Side-chain substitutions in a minibinder against a Croceibacterium mercuriale DUF4168 protein

Target, the DUF4168 domain-containing protein (possibly one domain of it): MRRRNYILIGLAMIASASTVSAGQDSSDRLLQAARTIGSMIGLSPEGLDLWAGHSVENSSYDRYTRSTEIDRAIGEQLALENPDRGILVELAAEQVAEAERLERLEQEQLIDIAFRLSEADRRTLGRYMVRSADESRRKAGAVLQALP

Starting binder, 94 residues: SEERLRAIISKLKPLLGGDEEMKEKFDGLAKQLMESDDEKEQQNIFLDMIVLVFDELGSLHEEGEADIDFVNELFALFEEFFKAFLLFAPEKNR

The site was mostly helical. Binder helix 3 lay along target A17, R29, L30, A33, T36 and M40. Helix 4 ran from target S132 and E135, past Y6, G10, I37 and M13, to Y64 and T68. Nothing was measured at the bench: all structures and binding effects here are a model's predictions. Substitutions always refer to the binder, and the baseline is the best design up to that round.

Round 1. L47I/F54I changed two helix 3 residues: L47 touched target A17 and L30, and F54 touched I14, A33 and I37. The pair was computed to be favorable and became the baseline. I47 kept target L30, while I54 kept I14 and A33 and traded I37 for T36. Compact, branched side chains may fit this nonpolar stretch better, though neither substitution was tested alone.

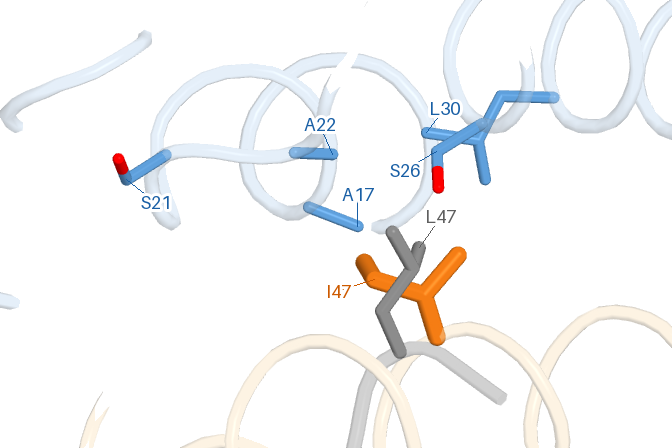
L47I near target A17 and L30, with the old side chain gray, the new one orange and target residues blue. Each close-up shows one of several predicted models, with close polar atoms joined by dashes; the text follows the consensus of the predictions, so the two can differ.

Round 2. In D69S/P90L, D69 had formed a salt bridge with target R138 but also sat against the like-charged E135, and P90 had no steady contact. Computed binding went up, and both were kept. S69 hydrogen-bonded to target E135, and L90 reached R72. Relief of charge repulsion could explain the gain, as could replacing a proline with a helix-friendly leucine.

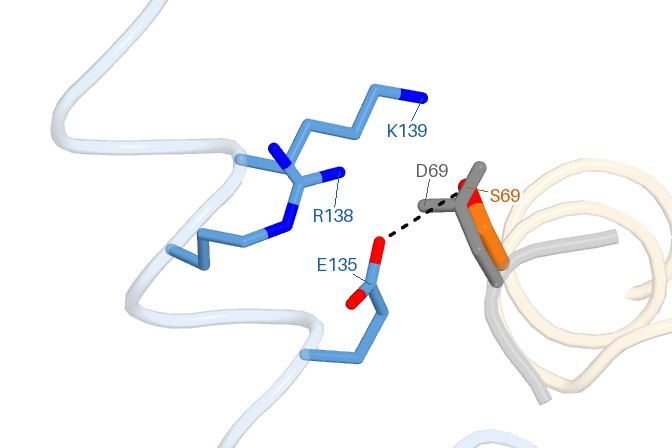
D69S with target E135, R138 and K139.

Round 3. F78Y/E79D/F82S altered the middle of helix 4. F78 had touched target M13, E79 had bonded to R4 and Y64, and F82 had covered M13, S16 and Y64. The result was a predicted loss, so the baseline stood. Y78 and D79 only grazed the target, and S82 had no steady partner. Stripping nonpolar cover from target M13 probably contributed.

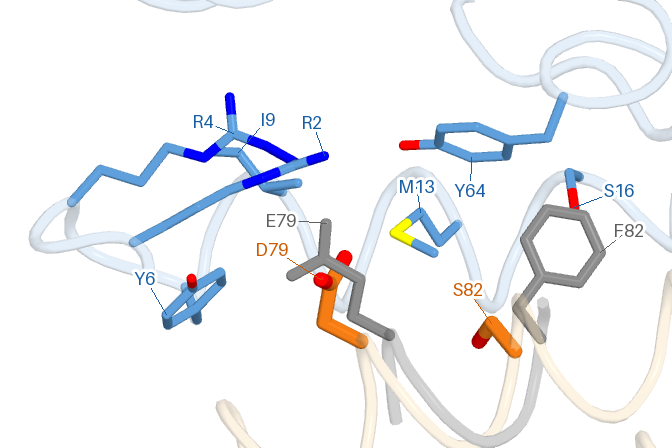
E79D and F82S with target R4, M13, S16 and Y64.

Round 4. N44D/E79G replaced N44, which brushed target S26 and the V20–A22 loop, and E79, the partner of target R4 and Y64. Computed binding hardly moved, and neither was kept. D44 just skimmed target S26, and G79 skimmed I9. The salt bridge at 79 thus looked dispensable, making it an unlikely cause of the previous loss.

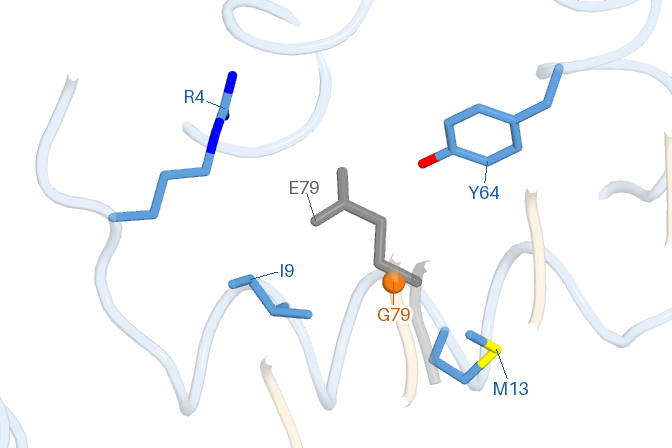
E79G with target R4, I9 and Y64.

Round 5. D55T/V71H involved D55, which had no steady contact, and V71, which rested on target M40. The variant was level by the score and was set aside. T55 stayed unengaged, while H71 kept target M40 and hydrogen-bonded to Y128. Binder E73 lost its salt bridge to target K139, perhaps offsetting the new bond.

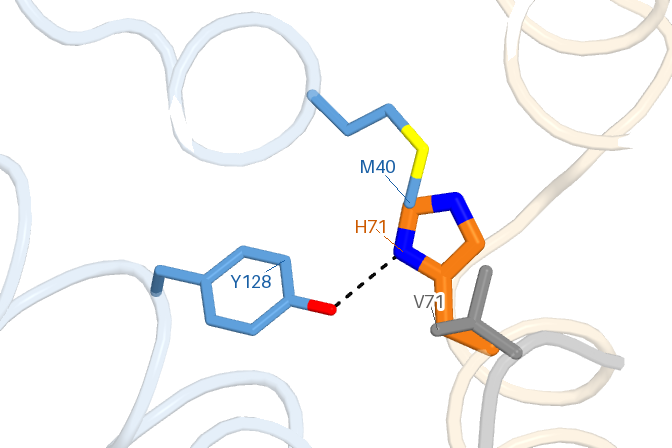
V71H with target M40 and Y128.

Round 6. Before I54L/N72L, I54 touched target I14, A33 and T36, and N72 lay against Y6 while hydrogen-bonding to S132 and S136. This variant was far less likely to bind, by the model, and was dropped. L54 retained only target A33, and L72 touched Y6 and E135 without hydrogen bonds. Leucine's side chain cannot satisfy the serine hydroxyls, a plausible cost, though the thinner packing at 54 may share the blame.

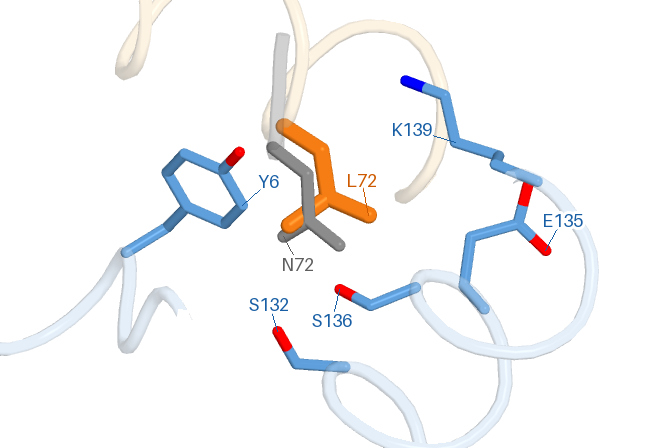
N72L with target Y6, S132 and S136.

Round 7. L57Q/F75Q/L86I changed three hydrophobic contacts: L57 with target M40, F75 with Y6, I7, G10 and I37, and L86 with Y64 and T68. The predicted loss was large, and the baseline stayed. The model could not place the binder reliably, so no new contacts could be read. Glutamines probably suited those nonpolar surfaces poorly, especially at 75, where a ring could lie close over target G10.

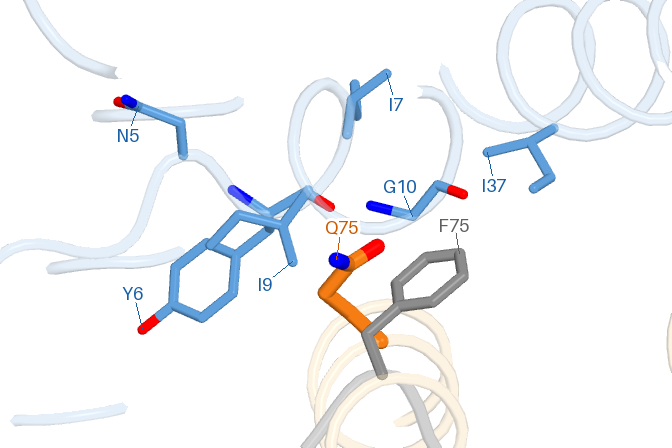
F75Q with target Y6, I7, G10 and I37.

Round 8. E73M/F78Q/L86M replaced E73, salt-bridged to target K139, F78, against M13, and L86, against Y64 and T68. Computed binding was essentially unchanged, and none carried forward. M73 had no steady contact, Q78 still met target M13, and M86 touched T65 and T68. Neither that salt bridge nor the ring at 78 seemed essential.

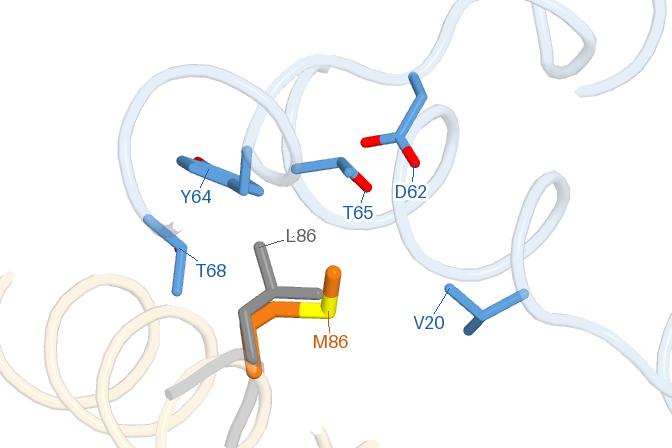
L86M with target Y64, T65 and T68.

Round 9. Next came I68V/S69Y/F78Q/E79M. I68 had spanned target Y128, R131, S132 and E135, S69 had bonded to E135, F78 had touched M13, and E79 had held R4 and Y64. The set was computed to be unfavorable and was discarded. V68 kept only target S132, Y69 spread over E135, S136 and K139 without the hydrogen bond, Q78 kept M13, and M79 touched I9, M13 and Y64. Since changes at 78 and 79 had been tolerated elsewhere, 68 and 69 were the likelier causes.

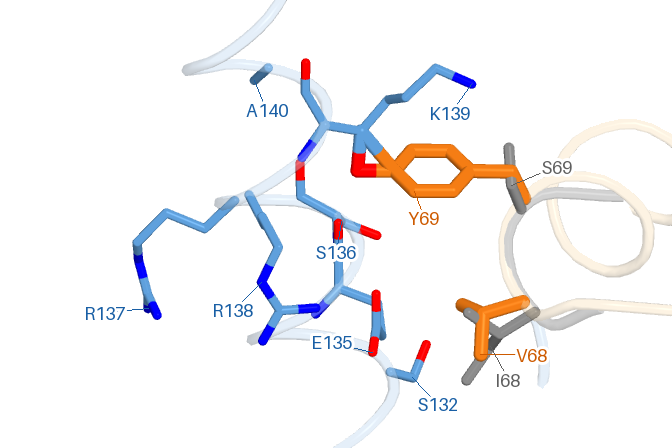
I68V and S69Y with target S132, E135, S136 and K139.

Round 10. In F46H/D48H/N72Q/L87H, F46 had lacked a steady partner, D48 had paired with target R29, N72 had bonded to S132 and S136, and L87 had touched T68 and R72. Computed binding rose, making this the baseline. H46, H48 and H87 hydrogen-bonded to target Y61, R29 and D71, respectively. Q72 kept both serines and also bonded to target K139, presumably through its longer reach. The added polar pairing may have helped, but no substitution can take sole credit.

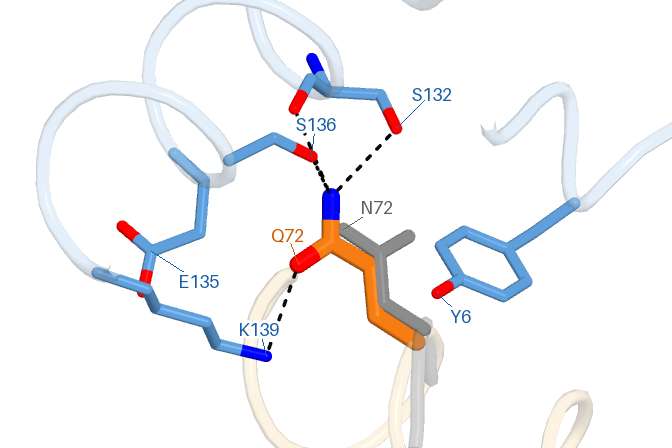
N72Q with target S132, S136 and K139.

Round 11. Q43F/N44Y/H61M/F75R changed Q43, which lay against target Y61, N44, bonded to S26, H61, against M40, and F75, over G10 and I37. It was far inferior by the score and was not kept. No dependable binding geometry emerged. A charge on the nonpolar patch under 75 is a plausible cause, echoing F75Q, although both came with other substitutions.

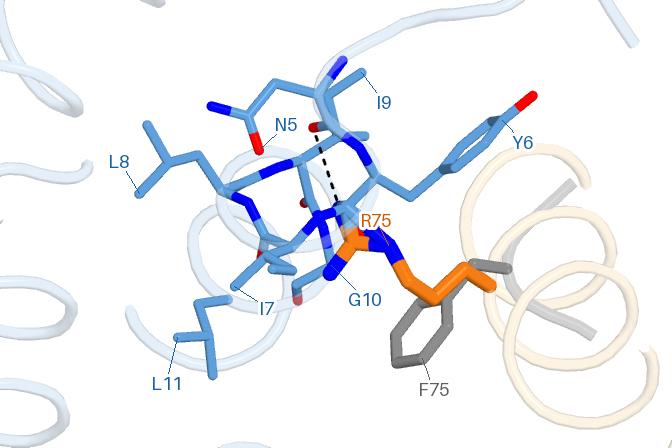
F75R with target Y6, I7 and G10.

Round 12. H61N/R94N replaced H61, beside target M40, and the terminal R94, which sat against the like-charged target R72. There was no clear predicted gain or loss, so the baseline held. N61 still touched target M40, and N94 had no steady contact. Any repulsion at the tail was apparently minor.

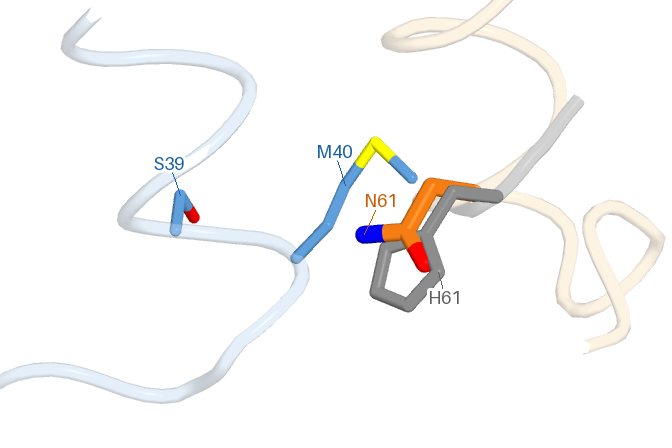
H61N with target S39 and M40.

Round 13. Ahead of S69R/F82P, S69 touched target E135 and hydrogen-bonded to K139, while F82 covered M13, Y61 and Y64. Computed binding fell sharply, and the pair was dropped. The binder's placement became uncertain. Proline probably disrupted helix 4, and arginine may have been repelled by target R138 and K139.

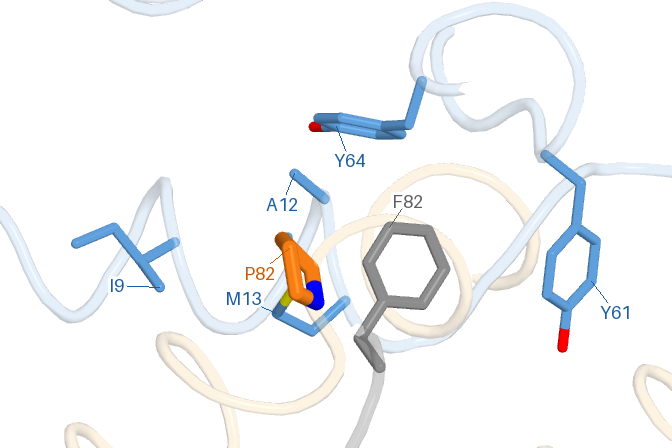
F82P, overlaid on the baseline's pose, with target M13, Y61 and Y64.

Round 14. H46F/A76D reverted H46, hydrogen-bonded to target Y61, and replaced A76, which grazed Y6. The model rated it about as likely to bind, and the baseline remained. F46 lost target Y61 and only brushed M13, while D76 hydrogen-bonded to Y6. One polar contact may simply have compensated for another.

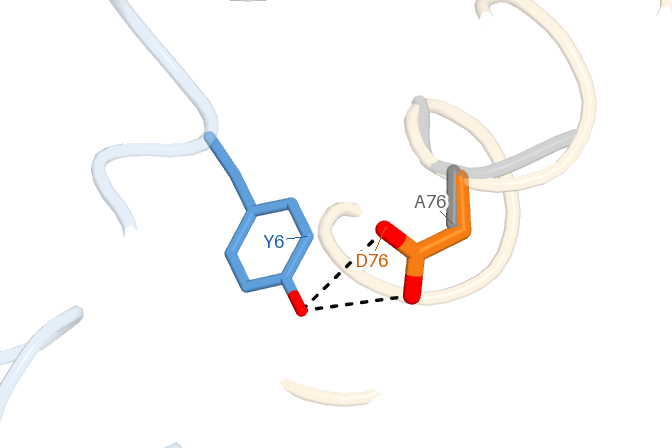
A76D with target Y6.

Round 15. V51S/F78L/F82L shrank V51, against target R29, F78, by now only grazing M13, and F82, over M13, Y61 and Y64. This was a predicted gain and became the baseline. S51 kept target R29, L78 settled against M13, and L82 touched S16 and Y61. Leucines may fit here more easily than rings while preserving the nonpolar, helical character that serine or proline at 82 did not. The contribution of S51 could not be separated.

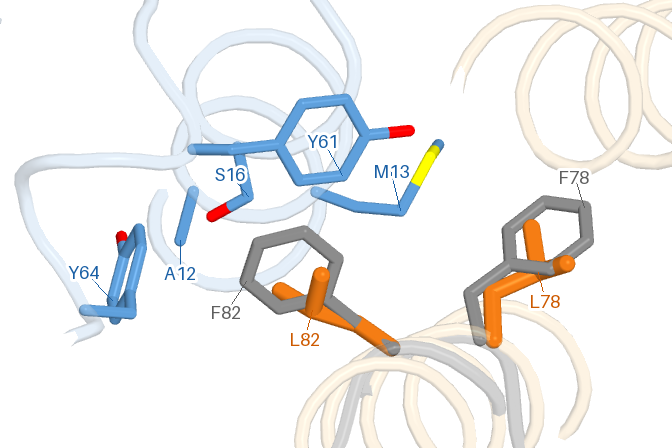
F78L and F82L with target M13, S16, Y61 and Y64.

Round 16. In I47V/Q72F/L86F, I47 had touched target A17, S26, L30 and Y61, Q72 had bonded to S132, S136 and K139, and L86 had touched Y64. The variant was less likely to bind, by the model, and was set aside. V47 traded target Y61 for R29, F86 added Y61 and D62, and F72 kept only Y6. As with N72L, losing the hydrogen bonds at 72 was a likely cost.

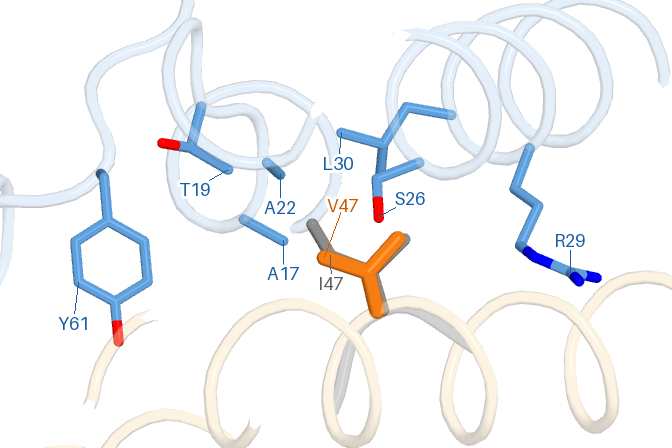
I47V with target A17, S26, R29, L30 and Y61.

Round 17. H48N/E79D/H87M/R94Q changed H48, against target R29, E79, against I9, H87, bonded to D71, and R94, near R72 and salt-bridged to E76. Computed binding stayed about level, and none was adopted. N48 bonded to target R29, D79 kept I9, M87 touched T68, D71 and R72, and Q94 grazed R72. These positions appeared to accept varied chemistry.

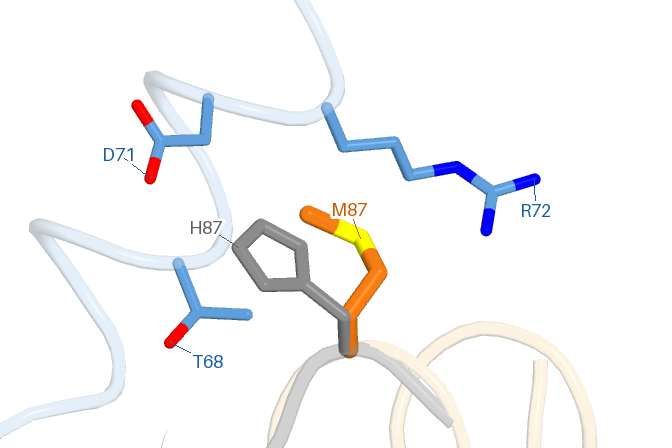
H87M with target T68, D71 and R72.

The best design came from round 15 and also carried the substitutions of rounds 1, 2 and 10. It was far superior to the start by the score, with a confidently predicted interface.

Final binder: SEERLRAIISKLKPLLGGDEEMKEKFDGLAKQLMESDDEKEQQNIHIHMISLVIDELGSLHEEGEADISFVQELFALLEEFLKAFLHFALEKNR

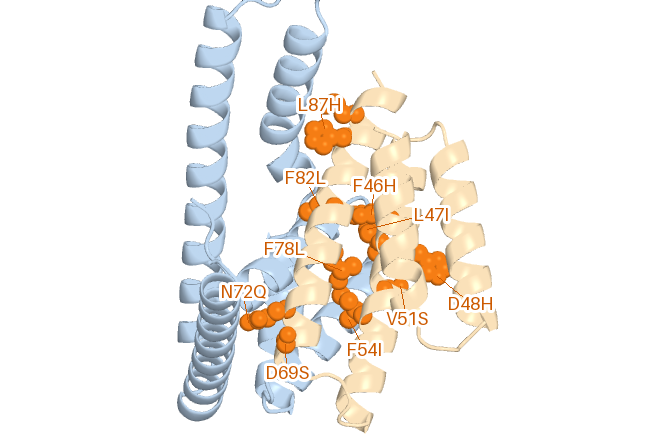
The final complex, with the target pale blue, the binder pale orange and side chains that differ from the start as orange spheres.

For this target, the predictions favor a hydrophobic core with a polar cluster beside it, bearing in mind that every substitution was tested in company. In the core, they favor binder F75 over target G10 and I37, isoleucines at 47 and 54 against target L30 and A33, L57 on target M40, and leucines at 78 and 82 along target M13, S16 and Y61. In the polar cluster, they favor an amide at binder 72, with glutamine reaching target S132, S136 and K139, supported by I68 and a small, neutral S69 beside target E135.

Binder positions 48, 73, 79, 87 and 94 looked permissive, and their salt bridges, where present, seemed expendable. The predictions argue against polar or charged residues at 75, hydrophobic ones at 72, bulky ones at 69, and serine or proline at 82.